# Designing a two-helix minibinder for an anti-sigma factor antagonist

One aspartate stands out on this patch of protein surface: it is the only acidic residue in a site otherwise made of greasy side chains, small polar ones and two arginines. The target is an anti-sigma factor antagonist from Acetobacteraceae, a member of a family that helps bacteria control transcription by binding anti-sigma factors.

The target sequence, which may be one domain of the protein: MDLAFETLPSGALCIALTGRLDITGASAVELRFTALAAGHKAVVVDMDGVEFMASMGLRLLVMAARAANSKGGRLVLWRPRPVVADVITTSGLDALLPMVTELSEAESRVQA

The binder is a 73-residue minibinder, and this is the starting design: SEEEEAEEEEEFLEELIARLVRVVRRLVAELRNGGDDSEEERERRIRLIIYFVRFIINLSRYLERLREERRRQ

Co-folded model of the target and the binder:
Amino acid sequence: MDLAFETLPSGALCIALTGRLDITGASAVELRFTALAAGHKAVVVDMDGVEFMASMGLRLLVMAARAANSKGGRLVLWRPRPVVADVITTSGLDALLPMVTELSEAESRVQA
Amino acid sequence: SEEEEAEEEEEFLEELIARLVRVVRRLVAELRNGGDDSEEERERRIRLIIYFVRFIINLSRYLERLREERRRQ
Repeated sequence: MDLAFETLPSGALCIALTGRLDITGASAVELRFTALAAGHKAVVVDMDGVEFMASMGLRLLVMAARAANSKGGRLVLWRPRPVVADVITTSGLDALLPMVTELSEAESRVQA
Repeated sequence: SEEEEAEEEEEFLEELIARLVRVVRRLVAELRNGGDDSEEERERRIRLIIYFVRFIINLSRYLERLREERRRQ
């Protein structure tokens, strides 16, 4: 599991996750991911590179979204794969973890 | 404080586990009542049940490890 990030022209932080978001993958990026998500008001998480998400990956995403929201920030998931999106929707967590397919929509959502 | 953060983490995990248990119970009920569902929809529900049961087990094990660490302090 790899983590890269960049500031978009809008000022939003884009965090790209690549690999498997299982117990090993989530542990490898947890400190960096949570710090970046909590430290910015507008966060876009690029999920296109996430092939698989296990329970600790879901925990990581929910925890980061709660932390961002508690500080008045916003976090959105951009282009999660169908299996991952289905897990989030079926768990009823899609309100906390909004999902979009287009970057412009992601930026609009986090910039309110 | 570290104690408050640990308690918040445990409460968060308890809430997440409880939510996933409710999701599994709902999916099982839908399998029982879904005699008219397509085979594809039934297979999707079975796969999701397996995913969420695995999630519950792994989160429960993680929560237990956190509780053990606090007892040793």

The aspartate is target Asp86. Around it lie Val87, Thr90 and Ser91, then a loop with Gly92, Leu93 and Leu96, and a second helix carrying Ser55, Leu58, Arg59, Val62, Met63 and Arg66. The binder meets them with two helices: helix 1 contributes residues from Glu9 to Leu27, and helix 2 residues from Arg44 to Tyr62.

Both the structures and the effects on binding described here are computed predictions, not measurements. Each variant is compared with the baseline, meaning the best design so far.

## Methionine in place of Arg19, lysine in place of Arg26, aspartate in place of Leu48

Can the variant with methionine in place of Arg19, lysine in place of Arg26 and aspartate in place of Leu48 out-bind the baseline? No, it is predicted to fall far short, and the starting design stays. In the baseline, Arg19 on helix 1 hydrogen-bonds to the target backbone at Ser91 and Gly92 and rests against Leu93. Arg26 reaches the backbone of Thr90, and Leu48 on helix 2 covers Thr90's side chain. The variant has no reliable predicted placement, so its new contacts can't be read. One plausible factor is that Asp48 brings negative charge towards target Asp86, though three substitutions share the result.

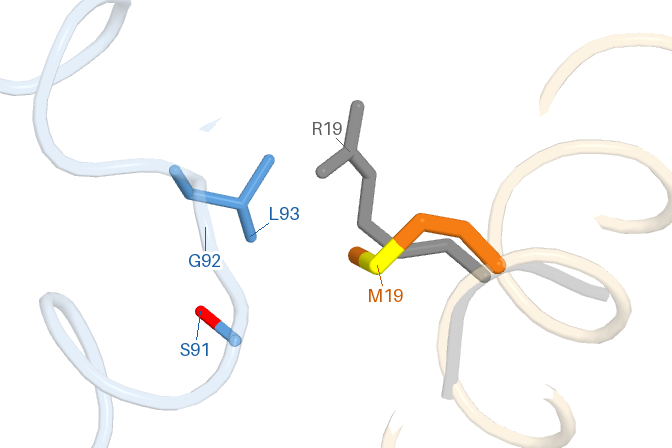
Methionine in place of Arg19, laid onto the baseline's pose near target Ser91, Gly92 and Leu93, with the old side chain gray, the new one orange and the target's residues blue. Each close-up shows one of several predicted models, with close polar atoms joined by dashes; the text goes by what most predictions agree on, which may be fewer bonds.

## Glutamate in place of Tyr51, tryptophan in place of Phe52

Is the variant with glutamate in place of Tyr51 and tryptophan in place of Phe52 a stronger binder than the baseline? No, it is predicted to be far weaker, and it is dropped. These neighbors sit mid-helix 2. Binder Tyr51 lies against the target's own Phe52, while binder Phe52 covers target Val87, Thr90 and Ser91. The model again fails to settle on a trustworthy pose. Glu51 probably suits its spot poorly, since it sets a charge where one aromatic ring met another, but the pair can't be separated.

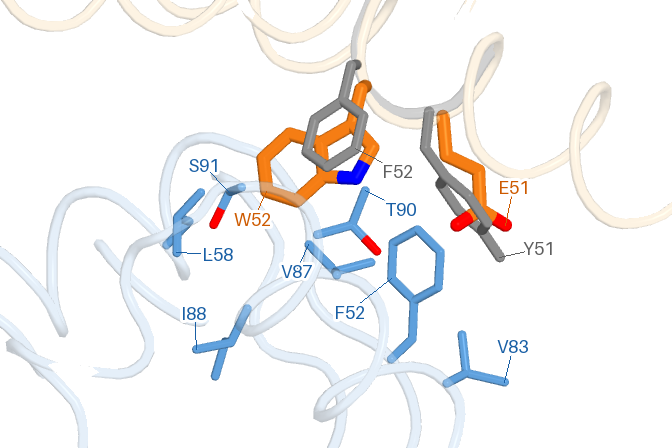
Glutamate in place of Tyr51 and tryptophan in place of Phe52, laid onto the baseline's pose near target Phe52, Leu58, Val83, Val87, Ile88, Thr90 and Ser91.

## Phenylalanine in place of Leu13, serine in place of Leu20, methionine in place of Leu27

Sorry to bother you, but is swapping in phenylalanine for Leu13, serine for Leu20 and methionine for Leu27 favorable for binding? No, the prediction is unfavorable, and the baseline stands. All three sit on helix 1. Phe13 does more than the leucine did, touching target Val62 and Met63 as well as Arg59. Ser20 gives up a marginal contact with Ser91, and Met27 no longer holds against Thr90. Nearby, Arg19 loses Gly92 and Leu93, and Val23 loses Ser91. The likely reading is that the extra contact at Phe13 doesn't repay those losses.

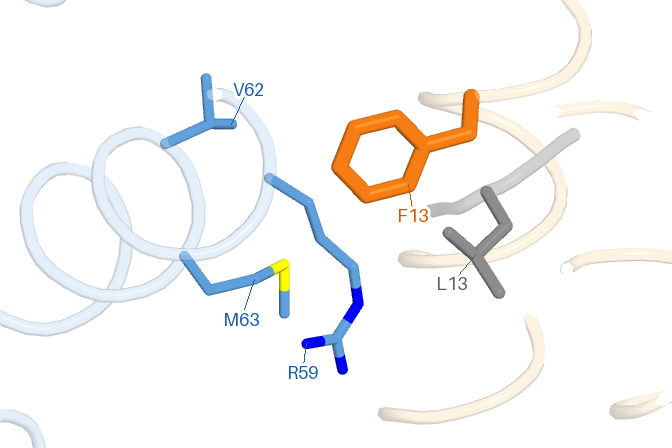
Phenylalanine in place of Leu13, near target Arg59, Val62 and Met63.

## Glutamine in place of Arg19, lysine in place of Leu48, leucine in place of Phe52

Gain, loss or no change from glutamine in place of Arg19, lysine in place of Leu48 and leucine in place of Phe52? A large predicted loss, so none is kept. Gln19 rests on Ser91 but makes none of the arginine's backbone hydrogen bonds. Lys48 forms a salt bridge with target Asp86, while Arg44 loses its own. Leu52 keeps only a faint contact with Thr90, where phenylalanine also covered Val87 and Ser91. Leucine's smaller, non-aromatic side chain may be part of the problem, though the three changes came together.

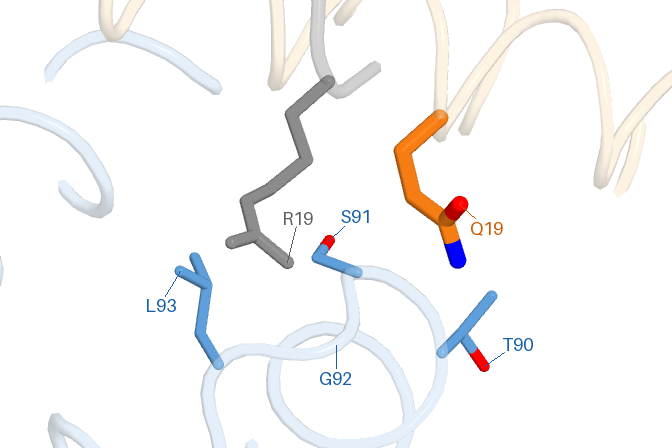
Glutamine in place of Arg19, near target Thr90, Ser91, Gly92 and Leu93.

## Lysine in place of Leu48

Does lysine in place of Leu48, on its own, improve, impair or maintain binding? It likely impairs it, by a clear margin, and the leucine stays. Lysine's positive charge does find target Asp86. But Arg44, one helical turn earlier, already held that aspartate and now lets go. Leu48's contact with Thr90 disappears as well, and Phe52 loses Ser91. The salt bridge seems to be exchanged rather than added, at the price of greasy contact.

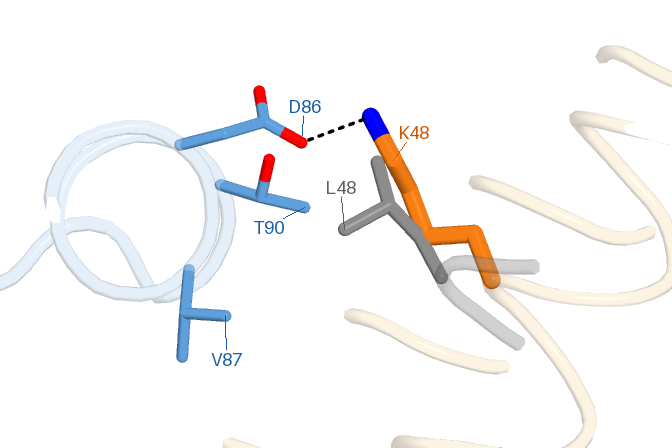
Lysine in place of Leu48, near target Asp86, Val87 and Thr90.

## Tryptophan in place of Glu9, asparagine in place of Leu48

Can the variant with tryptophan in place of Glu9 and asparagine in place of Leu48 out-bind the baseline? No, the prediction puts it far behind, and the baseline is unchanged. Glu9, near the start of helix 1, forms a salt bridge with target Arg59, and Leu48 covers Thr90. With both replaced, the predicted pose can't be trusted, so no new contacts can be described. Tryptophan carries no charge to answer Arg59, which may matter here, but Asn48 could be equally to blame.

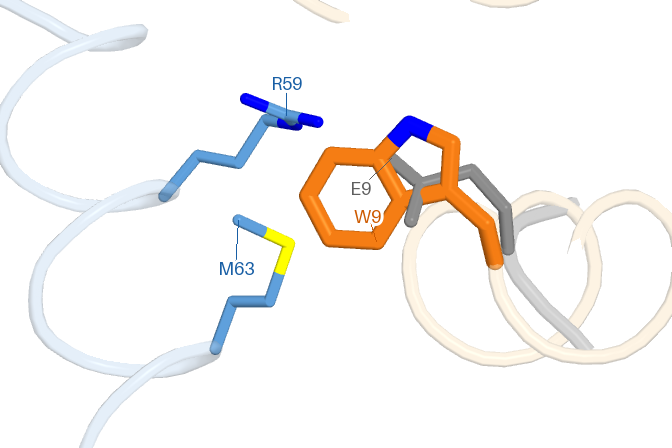
Tryptophan in place of Glu9, laid onto the baseline's pose near target Arg59 and Met63.

## Isoleucine in place of Leu13, methionine in place of Leu48, serine in place of Leu59

Is the variant with isoleucine in place of Leu13, methionine in place of Leu48 and serine in place of Leu59 a stronger binder than the baseline? No, it is predicted to be weaker, and it is set aside. The whole binder shifts. Ile13 moves from Arg59 to Ser55, Met48 trades Thr90 for Asp86, and Ser59, late in helix 2, hydrogen-bonds to both the backbone and side chain of target Ser55. Leu16 gains Ser55 and Leu58, while Arg19 loses Gly92 and Leu93. A greasy methionine is probably a poor match for charged Asp86, but with the pose moving, no single change can be blamed.

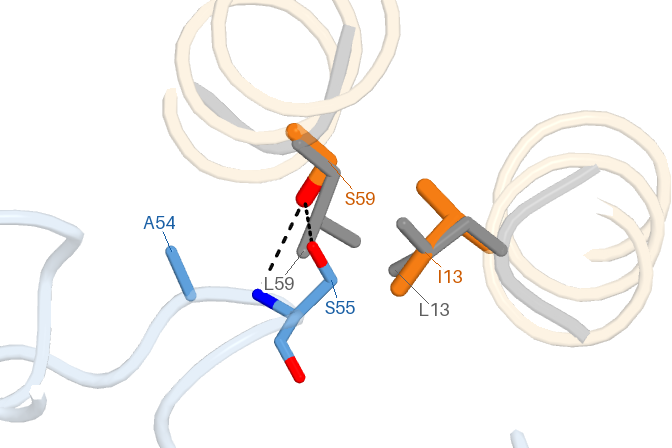
Isoleucine in place of Leu13 and serine in place of Leu59, with the old binder laid onto the new pose near target Ala54 and Ser55.

## Arginine in place of Leu27, isoleucine in place of Tyr51, tyrosine in place of Phe52

Could you say whether arginine in place of Leu27, isoleucine in place of Tyr51 and tyrosine in place of Phe52 make a favorable change? They don't: the predicted effect is strongly unfavorable, and the baseline holds. Arg27 leaves only a trace of the leucine's contact with Thr90, and Ile51 finds no lasting partner. Tyr52 gains a hydrogen bond to Thr90 but gives up Val87 and Ser91. On helix 1, Leu13 loses Arg59. The new hydrogen bond apparently doesn't make up for the lost greasy contact, though the shares of blame stay unknown.

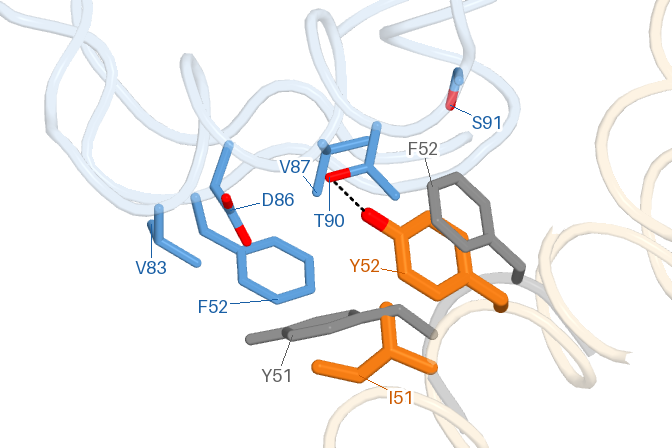
Isoleucine in place of Tyr51 and tyrosine in place of Phe52, near target Phe52, Val83, Asp86, Val87, Thr90 and Ser91.

## Asparagine in place of Arg44, serine in place of Phe55

Gain, loss or no change from asparagine in place of Arg44 and serine in place of Phe55? Loss, and a large one by prediction, so both original residues remain. Arg44, at the start of helix 2's contact face, pairs with target Asp86. Phe55, further along, spreads over Ala54, Ser55, Leu58 and Val87. No dependable pose emerges for the variant. Serine is far too small to cover what phenylalanine did, which may contribute, but asparagine also removes the charge facing Asp86.

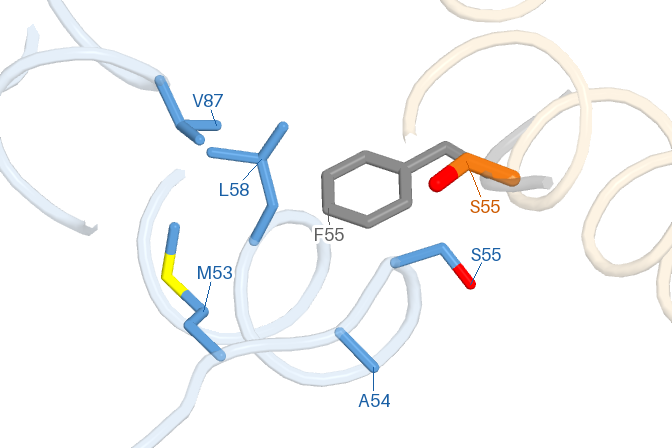
Serine in place of Phe55, laid onto the baseline's pose near target Met53, Ala54, Ser55, Leu58 and Val87.

## Aspartate in place of Leu16, threonine in place of Leu20, threonine in place of Arg26

Do aspartate in place of Leu16, threonine in place of Leu20 and threonine in place of Arg26 improve, impair or maintain binding? They likely impair it badly, and the baseline carries on. On helix 1, Leu16 lies against target Arg59, Leu20 grazes Ser91, and Arg26 hydrogen-bonds to the backbone of Thr90. On charge alone, Asp16 might be expected to suit Arg59, but the model gives no reliable pose in which to see such a pairing. Threonine's shorter side chain may fail to replace Arg26's reach; the combined result can't confirm it.

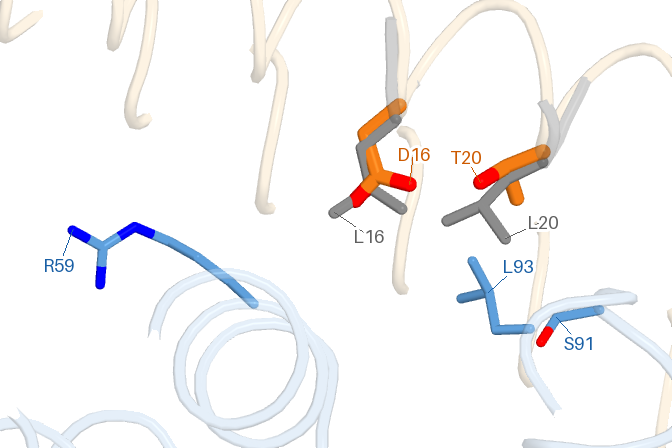
Aspartate in place of Leu16 and threonine in place of Leu20, laid onto the baseline's pose near target Arg59, Ser91 and Leu93.

## Phenylalanine in place of Leu59

Can the variant with phenylalanine in place of Leu59 out-bind the baseline? Yes, it is predicted to, and Phe59 becomes part of the new baseline. This is a single substitution, so the credit is its own. Leu59 touched target Ser55, and Phe59 does too; the only other listed change is that Leu13 loses Arg59. Those contacts don't explain the gain. The larger aromatic side chain may simply bury more surface.

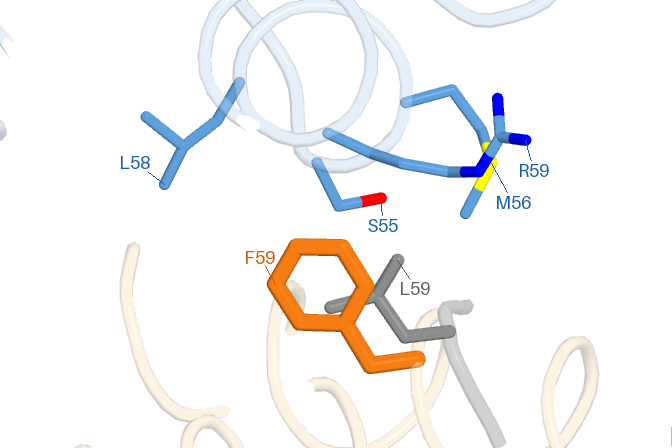
Phenylalanine in place of Leu59, near target Ser55, Met56, Leu58 and Arg59.

## Histidine in place of Arg19, methionine in place of Arg44, alanine in place of Leu48

Is the variant with histidine in place of Arg19, methionine in place of Arg44 and alanine in place of Leu48 a stronger binder than the new baseline? No, it is predicted to be far weaker, and it goes no further. His19 does respectably, hydrogen-bonding to the backbone of Ser91 and touching Leu93, where Arg19 now bonds to Gly92's backbone. Helix 2 fares worse: Met44 has no lasting contact, and Ala48 scarcely reaches Thr90. Methionine can't form a salt bridge, so Asp86 probably goes unanswered.

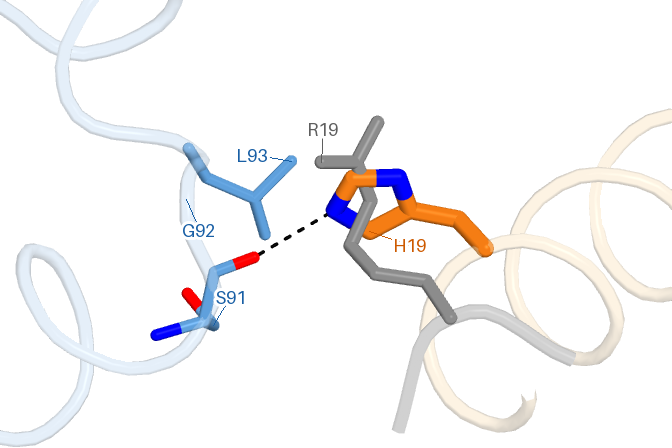
Histidine in place of Arg19, near target Ser91, Gly92 and Leu93.

## Glutamine in place of Arg19, threonine in place of Tyr51, glutamine in place of Glu64

Would you call glutamine in place of Arg19, threonine in place of Tyr51 and glutamine in place of Glu64 favorable? Yes, the prediction is favorable, and all three join the baseline. Gln19 hydrogen-bonds to the backbone of Ser91 instead of Gly92. Thr51 only grazes Val87, whereas Tyr51 also hydrogen-bonded to the backbone of target Met53. Residue 64 has no lasting target contact before or after. Leu48 additionally touches Asp86. On paper the contacts look thinner, so they don't explain the gain, and it can't be divided among the three.

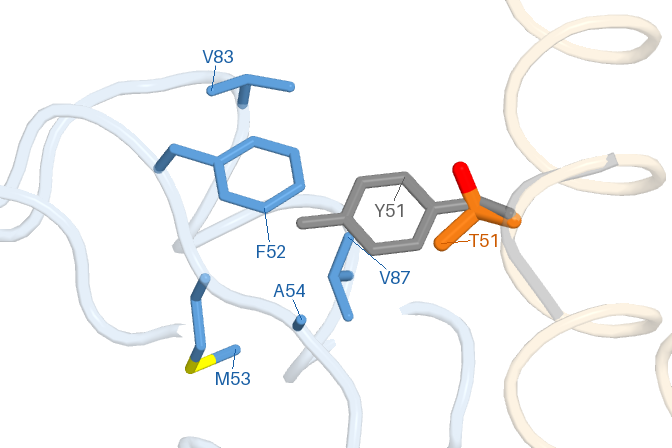
Threonine in place of Tyr51, near target Phe52, Met53, Ala54, Val83 and Val87.

## Leucine in place of Phe55

Gain, loss or no change from leucine in place of Phe55? A predicted loss, so phenylalanine stays for now. Phe55 covers target Ala54, Ser55, Leu58 and Val87, while Leu55 keeps only Ser55. Phe59 picks up Leu58, but Leu48 loses both Val87 and Thr90. In this background, the smaller leucine seems to leave too much of the surface uncovered.

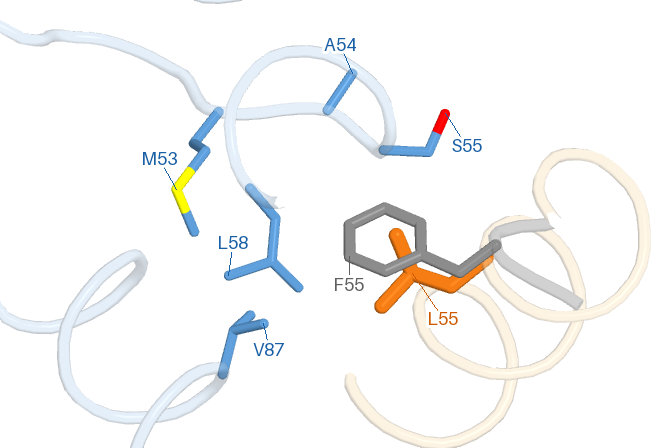
Leucine in place of Phe55, near target Met53, Ala54, Ser55, Leu58 and Val87.

## Phenylalanine in place of Leu20, serine in place of Phe55, isoleucine in place of Tyr62

Do phenylalanine in place of Leu20, serine in place of Phe55 and isoleucine in place of Tyr62 improve, impair or maintain binding? They likely impair it severely, and the baseline is untouched. Phe20 extends its reach from Ser91 to Leu58 and Leu93. Ser55, however, has only faint contact with target Ser55 and Leu58. Ile62, near the end of helix 2, still touches Arg59 but loses Met56 and the tyrosine's hydrogen bond to Arg59. Serine's small size is a likely contributor, though not an isolated one.

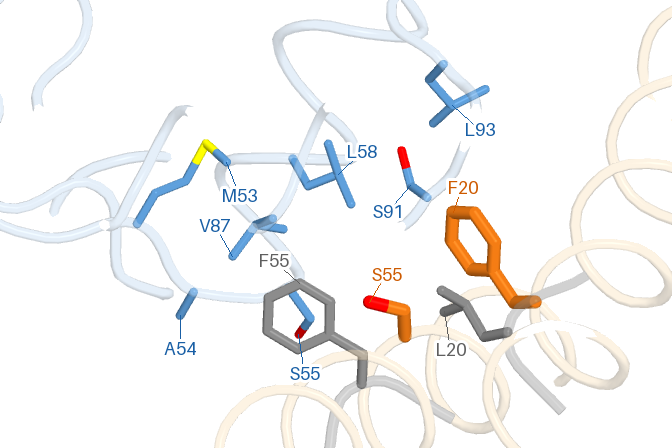
Phenylalanine in place of Leu20 and serine in place of Phe55, near target Met53, Ala54, Ser55, Leu58, Val87, Ser91 and Leu93.

## Valine in place of Leu16, leucine in place of Phe55

Can the variant with valine in place of Leu16 and leucine in place of Phe55 out-bind the baseline? Yes, by prediction it can, and both substitutions are carried forward. Val16 keeps the leucine's contact with Leu93. Leu55 now touches Leu58 and Arg59, a different set from the one it had alone. Glu9 switches its salt bridge from Arg59 to Arg66, and Gln19 gains Gly92. Since Leu55 by itself was predicted to hurt, the combination matters; perhaps the smaller Val16 lets neighboring contacts rearrange. Val16 alone is untested.

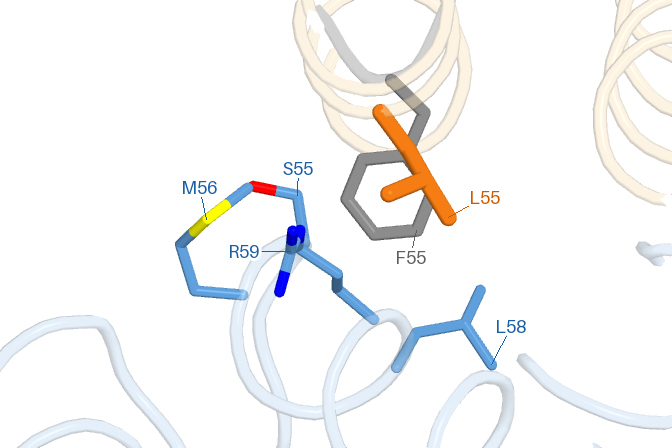
Leucine in place of Phe55, with the old binder laid onto the new pose near target Ser55, Met56, Leu58 and Arg59.

## Threonine in place of Phe52

Is the variant with threonine in place of Phe52 a stronger binder than the baseline? No, it is predicted to be far weaker, and phenylalanine stays. Phe52 covers target Leu58, Val87, Thr90 and Ser91; Thr52 manages only a faint contact with Ser91. Losses spread to helix 1, where Glu9 drops its salt bridge with Arg66, Val16 leaves Leu93, and Gln19 loses its hydrogen bond to Ser91's backbone. A small, partly polar side chain likely can't fill the place of a large aromatic one.

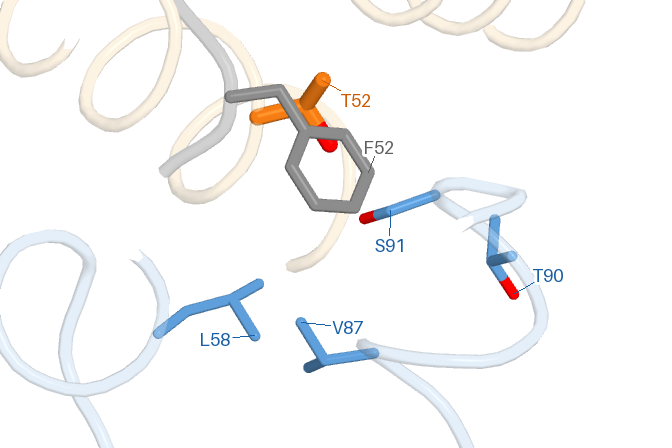
Threonine in place of Phe52, near target Leu58, Val87, Thr90 and Ser91.

## The final design

The best design overall is the baseline that last variant failed to beat. It carries Val16, Gln19, Thr51, Leu55, Phe59 and Gln64, and is predicted to bind far better than the starting design.

The final sequence: SEEEEAEEEEEFLEEVIAQLVRVVRRLVAELRNGGDDSEEERERRIRLIITFVRLIINFSRYLQRLREERRRQ

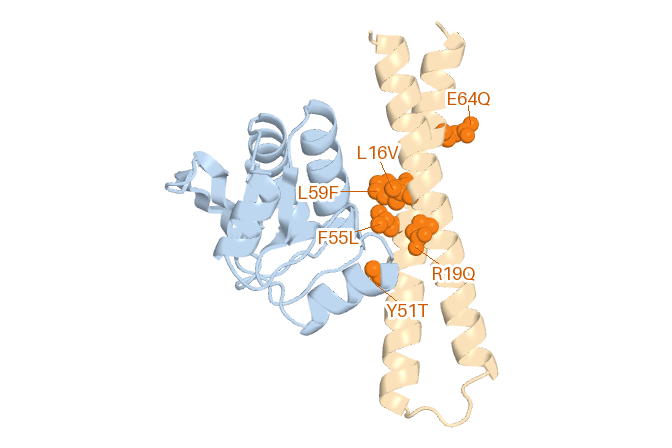
The whole final complex, with the target pale blue, the binder pale orange and the side chains that differ from the start shown as orange spheres.

## What this target wants from a binder

The predictions favor a greasy center on helix 2. Position 52 wants phenylalanine, set against target Leu58, Val87, Thr90 and Ser91. Threonine alone was predicted to be very costly, and tryptophan, leucine and tyrosine appeared only in losing combinations. Position 48 wants leucine: lysine alone lost despite reaching Asp86, and no other replacement appeared in a winning variant.

Asp86 wants a positive partner, and Arg44 fills that role; both variants that removed it lost heavily, though never through that change alone. At the other end of the helix, position 59 favors phenylalanine, which in the final model covers Arg59, Val62 and Met63. Position 55 needs a greasy side chain, but which one depends on its surroundings: leucine lost alone and won beside Val16. Serine there is best avoided, with the caution that it was only tried in company.

On helix 1, the predictions favor an acidic residue at position 9 to meet Arg59 or Arg66, and a modest greasy one at 16 near Leu93. Position 19 should hydrogen-bond to the backbone around Ser91 and Gly92. Glutamine can do this, but it won in one combination and lost in another, so context counts. Keeping Val23 and Leu27 against Thr90 also looks sensible.

The broadest lesson is to be wary of trading greasy contact for a polar one. Several variants gained a hydrogen bond or salt bridge and were still predicted to bind less well.